# Nanobody variants against cobalamin adenosyltransferase

The target is a cobalamin adenosyltransferase from Hyphomicrobiales. Its site consists mainly of an exposed strand edge and the neighboring C-terminal helix, with hydrophobic side chains between them.

Target sequence: MIETSMSQATALNVPCSIAVIGPDGYLLSFERQDGAMTGSVELAINKAFTAQIFNNGTDRLSVLAQPGAELFGIQHSHNGRVVVFGGGIPIQFQGQVIGAIGVSGGTVAEDVAIAETGAGILTERLVSCGA

Starting nanobody sequence: EVQLLESGGGEVQPGGSLRLSCAASGFTLGYSQTSWYRQAPGKQREWVSTIFVSGRTEYAESVKGRFTISRDNAKNTLYLQMSSLRAEDTAVYYCAKPGHYYSFEVDDEEAIGYWGQGTLVTVKP

Predicted starting complex, target first:
Amino acid sequence: MIETSMSQATALNVPCSIAVIGPDGYLLSFERQDGAMTGSVELAINKAFTAQIFNNGTDRLSVLAQPGAELFGIQHSHNGRVVVFGGGIPIQFQGQVIGAIGVSGGTVAEDVAIAETGAGILTERLVSCGA
Amino acid sequence: EVQLLESGGGEVQPGGSLRLSCAASGFTLGYSQTSWYRQAPGKQREWVSTIFVSGRTEYAESVKGRFTISRDNAKNTLYLQMSSLRAEDTAVYYCAKPGHYYSFEVDDEEAIGYWGQGTLVTVKP
Repeated sequence: MIETSMSQATALNVPCSIAVIGPDGYLLSFERQDGAMTGSVELAINKAFTAQIFNNGTDRLSVLAQPGAELFGIQHSHNGRVVVFGGGIPIQFQGQVIGAIGVSGGTVAEDVAIAETGAGILTERLVSCGA
Repeated sequence: EVQLLESGGGEVQPGGSLRLSCAASGFTLGYSQTSWYRQAPGKQREWVSTIFVSGRTEYAESVKGRFTISRDNAKNTLYLQMSSLRAEDTAVYYCAKPGHYYSFEVDDEEAIGYWGQGTLVTVKP
């Protein structure tokens, strides 16, 4: 999963950090590419955390967190760990969040694309194992 | 901006073949999970097929052996090759991409965040 997401990051010329959080909220996997900004480390982890605890893509949460929107200010929750811009994606089974991936280091659009690749791989592995 | 544009729909006789295309922009198909769905008149939209990042594929039982999902990463285009078409295959066909969340249930329509506008396939009775 992280390896394929790193391959897409390399193809996009985007040094990034990638984090995977498991069903219990603990970090399962983390990798930082050489050249990824120091700020990307905590952001990747917090994007995965945010996606898992709110069962929502962090790009979708961004829409709800705009000034004047219903969840404005949510980024201050959980000691400021909530990230309200794209790059975090939750993984579900039967309506239950079982994990999440977070990516930071590129533009928000690039982070989302890399995170979607990782989510697709994780989904694929579990569909295969559950068959 | 993610965009999906289907084409290739039309009228076909029973037993015939048709290939649907979905031109994708705003993301890279070769690094993405993507799917086909269909909606027959008066019915709920149903999952048809998924191609995973690796290129592995899954199919609904009703189309298995008759339909083939594929992609051309150089053209960033998703395909659905349909053969041995039947009257019950008449539907609007949509290409689809997850966006809300990713689901281990390949037929989880609620996970889909991006839809094309659809292309109509009519199999004459």

All structures here are computer models, and every outcome is predicted from them rather than measured. Numbering is sequential along each chain and follows no antibody scheme.

In the starting model, the binder's CDR3 runs along the target strand at Pro90 to Gln92, CDR2 lies against the helix, and Tyr31 of CDR1 touches target Gln8 and Thr117. Each step edits the reference, meaning the best design so far, and is compared with it.

## Step 1: Y101P/F104Y

With Y101P/F104Y in CDR3, the design ranks far worse. In the reference, binder Tyr101 rests on target Pro90 and Gln92, while Phe104 sits among target Ile91, Phe93, Ile98, Thr123 and Leu126. The variant cannot be placed reliably. Proline may distort the loop along the strand, or the added hydroxyl may suit its nonpolar surroundings poorly, but the effects cannot be separated.

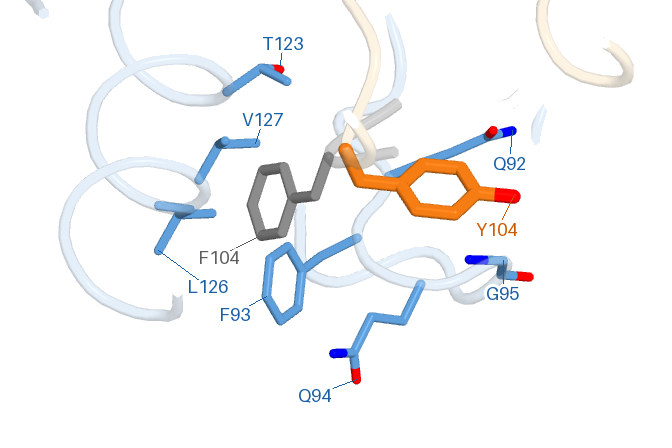
F104Y near target Phe93, Thr123 and Leu126, with the old side chain in gray, the new one in orange and target residues in blue. The close-ups each come from a single predicted structure, whose polar contacts are dashed; a bond that most other predictions lack is treated as absent in the text.

## Step 2: F52K/S54N

Predicted affinity is much lower after F52K/S54N in CDR2, so the start remains the reference. There, binder Phe52 lies against target Glu124 and Val127, and Ser54 hydrogen bonds to Glu124 through both backbone and side chain. The variant has no dependable model. The longer asparagine may be unable to reproduce serine's close fit to the carboxylate.

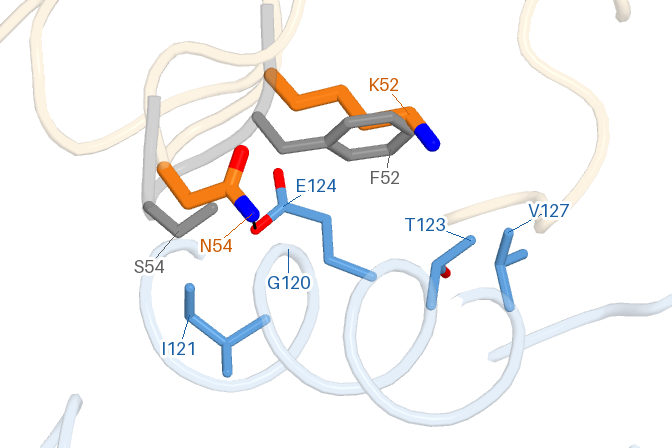
F52K/S54N beside target Thr123, Glu124 and Val127.

## Step 3: F52K

F52K alone is predicted to be beneficial and is carried forward. Binder Lys52 stays against target Glu124, trading the Val127 contact for a hydrogen bond to Thr123, and Val53 gains a backbone hydrogen bond to Glu124. These may outweigh the loss of binder Arg56's bond to target Ser128 and Val106's contact with Val127. The comparison also points to S54N as the harmful edit in step 2, at least alongside Lys52.

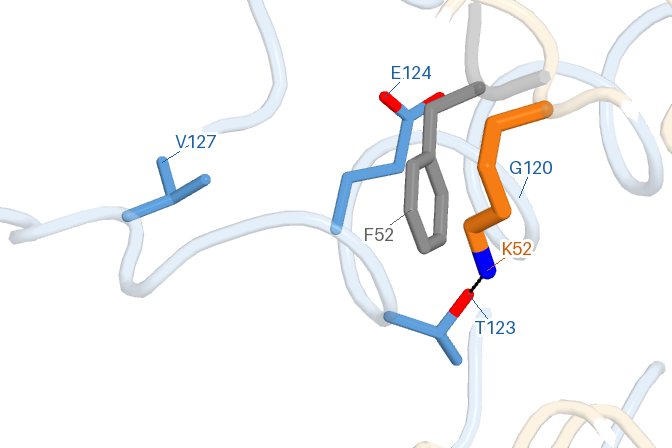
F52K with target Thr123, Glu124 and Val127.

## Step 4: K97H/H100Q

The CDR3 pair K97H/H100Q is predicted to be strongly deleterious. In the reference, binder Lys97 forms a salt bridge with target Glu116, while His100 contacts and hydrogen bonds to target Arg60 and makes a backbone bond with Gly57. No trustworthy pose emerges for the variant. Histidine is shorter than lysine and mostly uncharged, so a lost salt bridge is plausible, although H100Q may contribute.

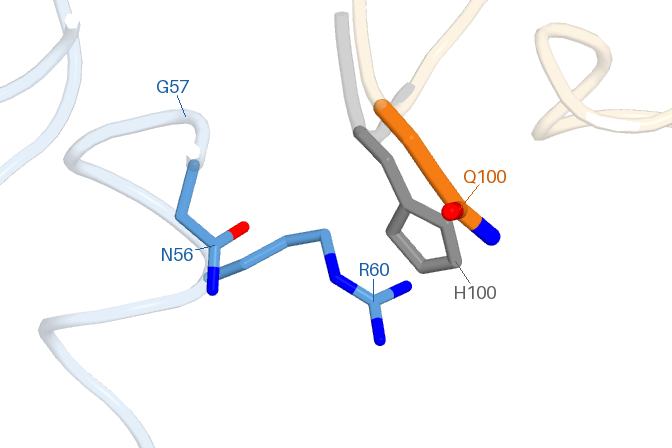
H100Q near target Asn56, Gly57 and Arg60.

## Step 5: Y102W

Y102W, in the middle of CDR3, ranks far worse. Binder Tyr102 links both parts of the site: its backbone pairs with target Pro90 and Gln92, and its ring meets Ile89, Glu116, Ala119 and Gly120. The variant's placement is too uncertain to show new contacts. The larger indole probably cannot fit against the helix while the backbone stays paired.

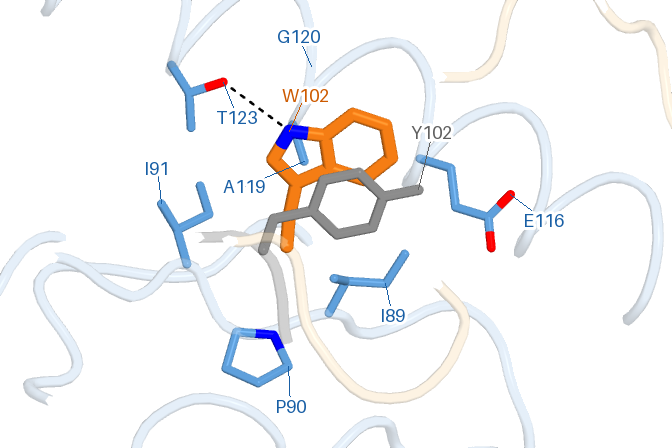
Y102W among target Ile89, Glu116, Ala119 and Gly120.

## Step 6: F104V

Predicted affinity is higher with F104V in CDR3, and this variant becomes the reference. Binder Val104 preserves the backbone bond to target Gln92 and the contacts with Phe93 and Thr123. It gives up Ile91 and Ile98 but touches Val127, while binder His100 loses its hydrogen bond to target Arg60. The contacts alone do not explain the gain. A compact, beta-branched residue may fit more easily and favor the extended backbone needed for strand pairing.

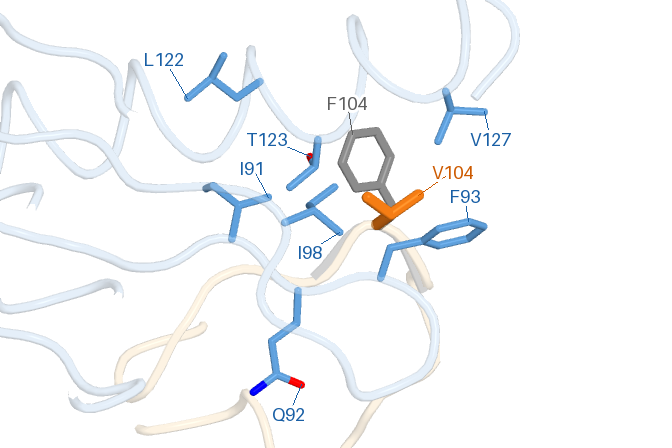
F104V among target Ile91, Phe93, Ile98, Thr123 and Val127.

## Step 7: K52F/V106L

Combining K52F in CDR2 with V106L in CDR3 gives a design that ranks better, and both edits are kept. Binder Phe52 gives up lysine's bond to target Thr123 and again covers Glu124 and Val127. Leu106 also reaches Val127, whereas Val106 had no stable contact. Binder Arg56 regains its bond to target Ser128, and Tyr102 adds target Ile91.

Better nonpolar coverage of Val127 may explain the result. Neither edit is isolated, and since lysine ranked better in step 3, the return to phenylalanine need not be favorable by itself.

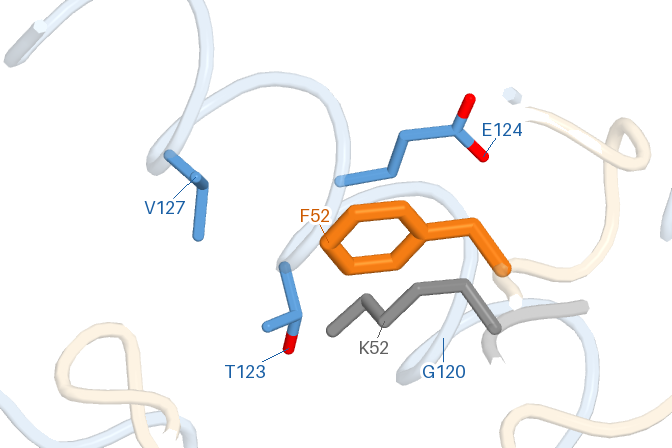
K52F beside target Thr123, Glu124 and Val127.

## Step 8: H100F

H100F in CDR3 is predicted to be neutral, leaving the reference unchanged. Like histidine, binder Phe100 bonds through its backbone to target Gly57 and leans on Arg60. It also touches Asp59, with no evident benefit. Either ring seems able to supply the flat surface that lies against the arginine.

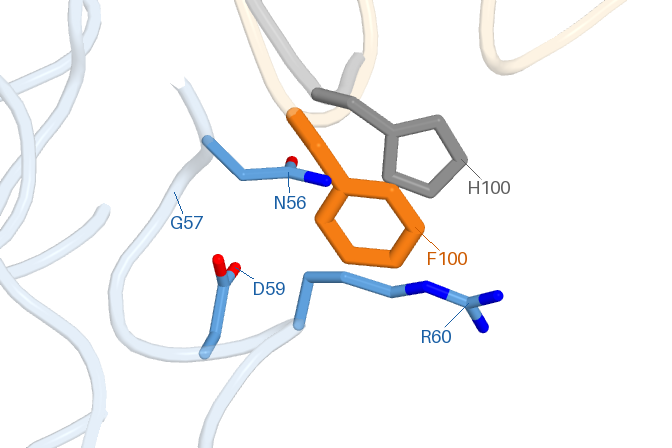
H100F with target Gly57, Asp59 and Arg60.

## Step 9: F52L/E105D

The F52L/E105D variant ranks about level with the reference and is not adopted. In CDR2, binder Leu52 retains target Glu124 but loses Val127. In CDR3, Asp105 still touches target Phe93 and bonds to the Gln94 backbone, though it no longer packs against Gln94. Binder Val53 gains a backbone bond to target Glu124, and Tyr102 loses Ile91. These shifts may be minor, or they may cancel.

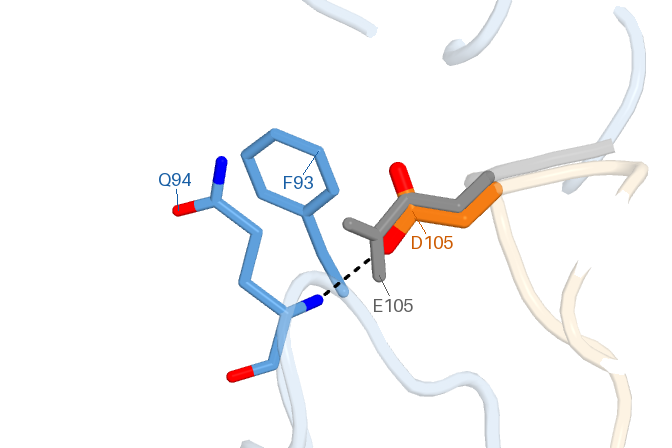
E105D next to target Phe93 and Gln94.

## Step 10: Q33L/H100Y

Predicted affinity is essentially unchanged by Q33L/H100Y, and the reference stands. Binder Gln33 in CDR1 only grazes target Gly120 and Thr123, whereas Leu33 settles against them. Tyr100 keeps histidine's contacts with target Gly57 and Arg60. Binder Ser54 loses its backbone bond to target Glu124, which could offset the added packing.

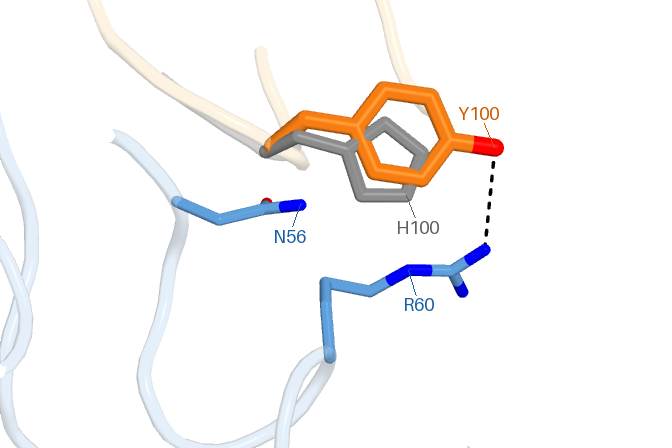
H100Y near target Asn56 and Arg60.

## Step 11: E105S

The CDR3 edit E105S is predicted to be neutral and is not kept. Binder Glu105 lies against target Phe93 and Gln94 and bonds to the latter's backbone, while Ser105 hardly reaches either. Binder Tyr102 also loses target Ile91. That these contacts go without a clear cost suggests that position 105 needs neither its charge nor its length.

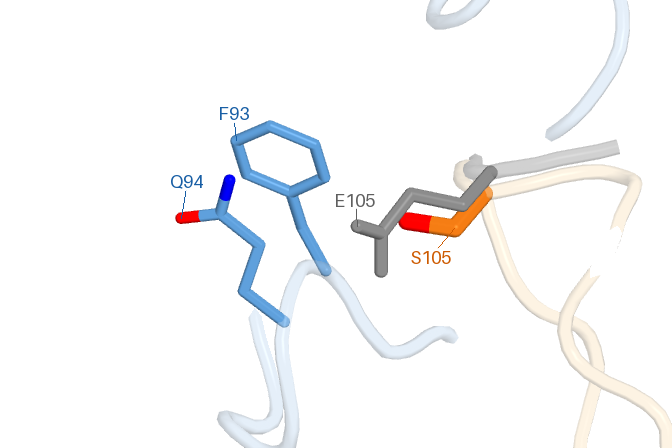
E105S beside target Phe93 and Gln94.

## Step 12: V53I/V104P

V53I/V104P ranks worse. In CDR2, binder Ile53 adds target Thr117 to valine's contacts with Gly120 and Ile121. In CDR3, Pro104 keeps target Phe93 and Leu126 but loses Val127 and the backbone bond to Gln92. Elsewhere, binder Ser103 gains a bond to the Gln92 backbone, Arg56 packs against target Ser128, and Tyr102 loses Ile91. Proline has no amide hydrogen to donate, so interrupted strand pairing is the likely cause, though V53I is not tested separately.

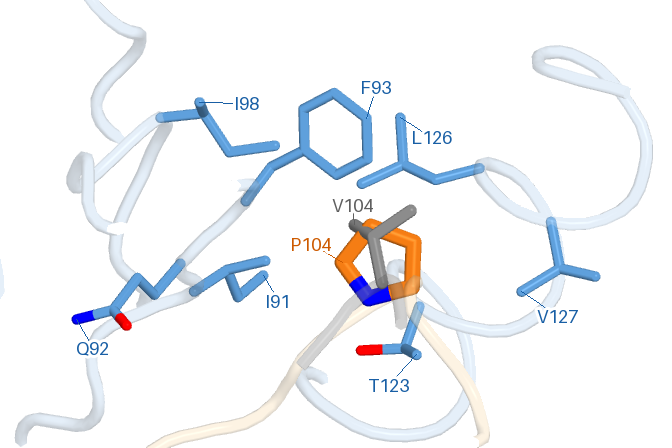
V104P among target Gln92, Phe93, Leu126 and Val127.

## Step 13: F52W

With F52W in CDR2, the design ranks about the same, and the reference stays. Binder Trp52 adds target Thr123 to the Glu124 and Val127 contacts. Meanwhile, binder Ser54 loses its backbone bond to Glu124 and Leu106 leaves Val127. The helix surface appears to accept a larger ring, but at some expense to its neighbors.

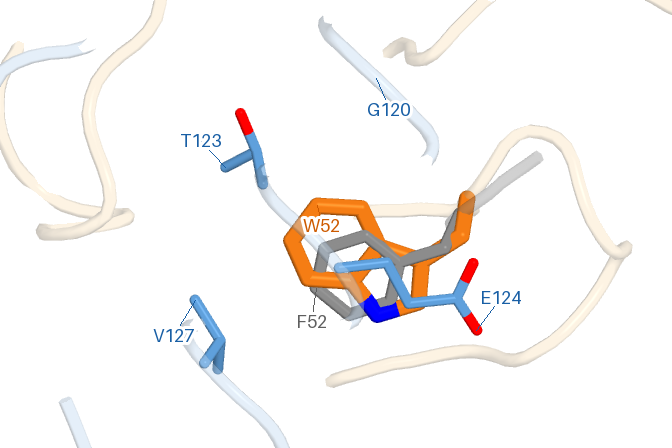
F52W against target Thr123, Glu124 and Val127.

## Step 14: H100Y

On its own, H100Y is predicted to be neutral and is not carried forward. Binder Tyr100 maintains the backbone bond to target Gly57 and the contact with Arg60, and adds Asp59, just as phenylalanine does. The hydroxyl brings no apparent advantage, suggesting that the three rings are interchangeable here.

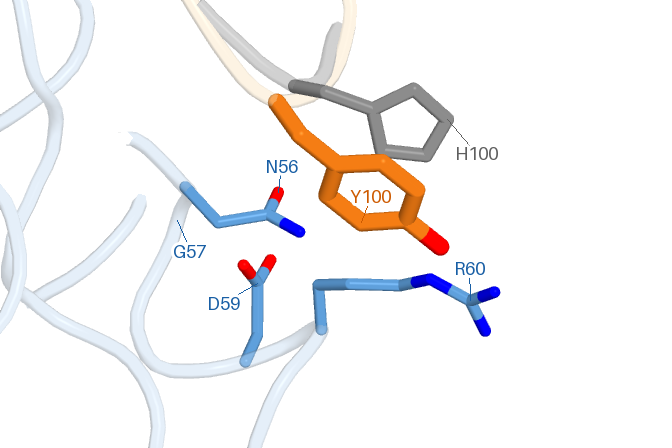
H100Y with target Gly57, Asp59 and Arg60.

## Step 15: V53T

Predicted affinity is lower with V53T in CDR2. Binder Val53 covers target Gly120 and Ile121, but Thr53 retains only Ile121. Binder Ser54 also loses its backbone bond to target Glu124, and Tyr102 loses Ile91. Threonine has nearly valine's shape with a hydroxyl replacing a methyl, so the penalty probably reflects a polar group facing a nonpolar patch of helix.

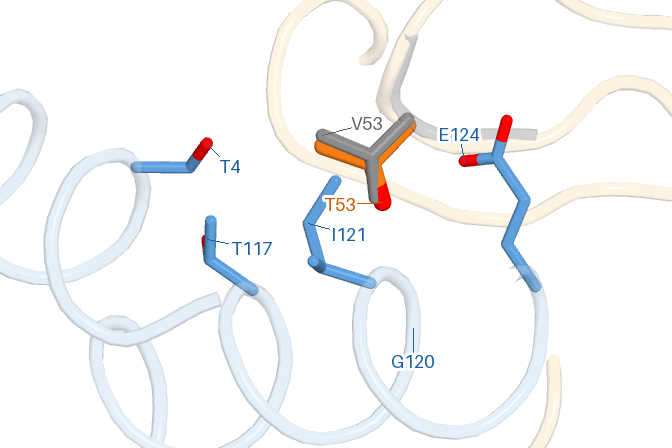
V53T near target Gly120, Ile121 and Glu124.

## Step 16: Y102P

Y102P in CDR3 is predicted to be strongly deleterious. Binder Pro102 still touches target Ile89 and Ile91 and pairs with Gln92, but loses the backbone bond to Pro90 and the helix contacts at Glu116, Ala119 and Gly120. Binder His100 also loses its bond to target Gly57. New hydrogen bonds from binder Tyr101 to target Arg60 and from Ser103 to Gln92 do not compensate. Removing both the ring and the amide hydrogen likely undoes the link between strand and helix.

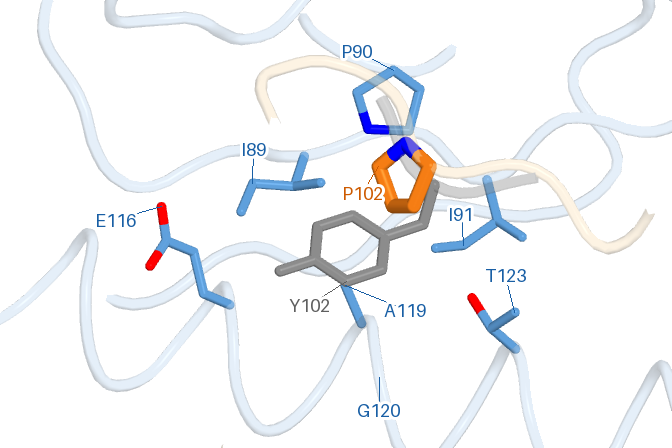
Y102P among target Ile89, Pro90, Ile91 and Ala119.

## The final design

The best design in the series is the reference from step 7, which ranks far better than the start. It differs from the start by F104V/V106L, since position 52 returns to phenylalanine.

Final nanobody sequence: EVQLLESGGGEVQPGGSLRLSCAASGFTLGYSQTSWYRQAPGKQREWVSTIFVSGRTEYAESVKGRFTISRDNAKNTLYLQMSSLRAEDTAVYYCAKPGHYYSVELDDEEAIGYWGQGTLVTVKP

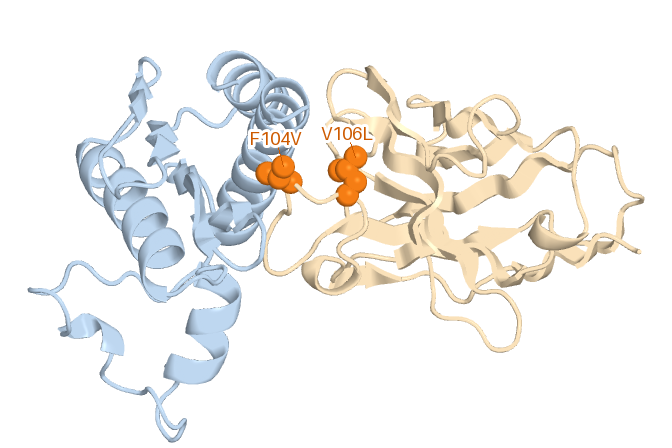
The whole final complex, with the target in pale blue, the binder in pale orange and the F104V/V106L side chains as orange spheres.

## What this target wants from a binder

The predictions favor a CDR3 that pairs with the target backbone at Pro90 and Gln92 through binder positions 102 and 104. Tyrosine at 102 spans strand and helix, and compact valine at 104 ranks above phenylalanine. The best combination also covers target Val127 with binder Leu106 and Phe52. Along the helix, the models favor nonpolar Val53 over target Gly120 and Ile121, small, polar Ser54 at Glu124, and probably a positive charge at binder position 97 opposite Glu116.

Other binder positions appear more forgiving: 52 accepts several long or bulky side chains, 100 accepts different aromatic rings, and 105 can be shortened. The predictions argue against tryptophan or proline at 102, threonine at 53 and, at least beside Lys52, asparagine at 54. Proline at 101 or 104, tyrosine at 104 and K97H/H100Q also look best avoided, although that evidence comes only from paired edits.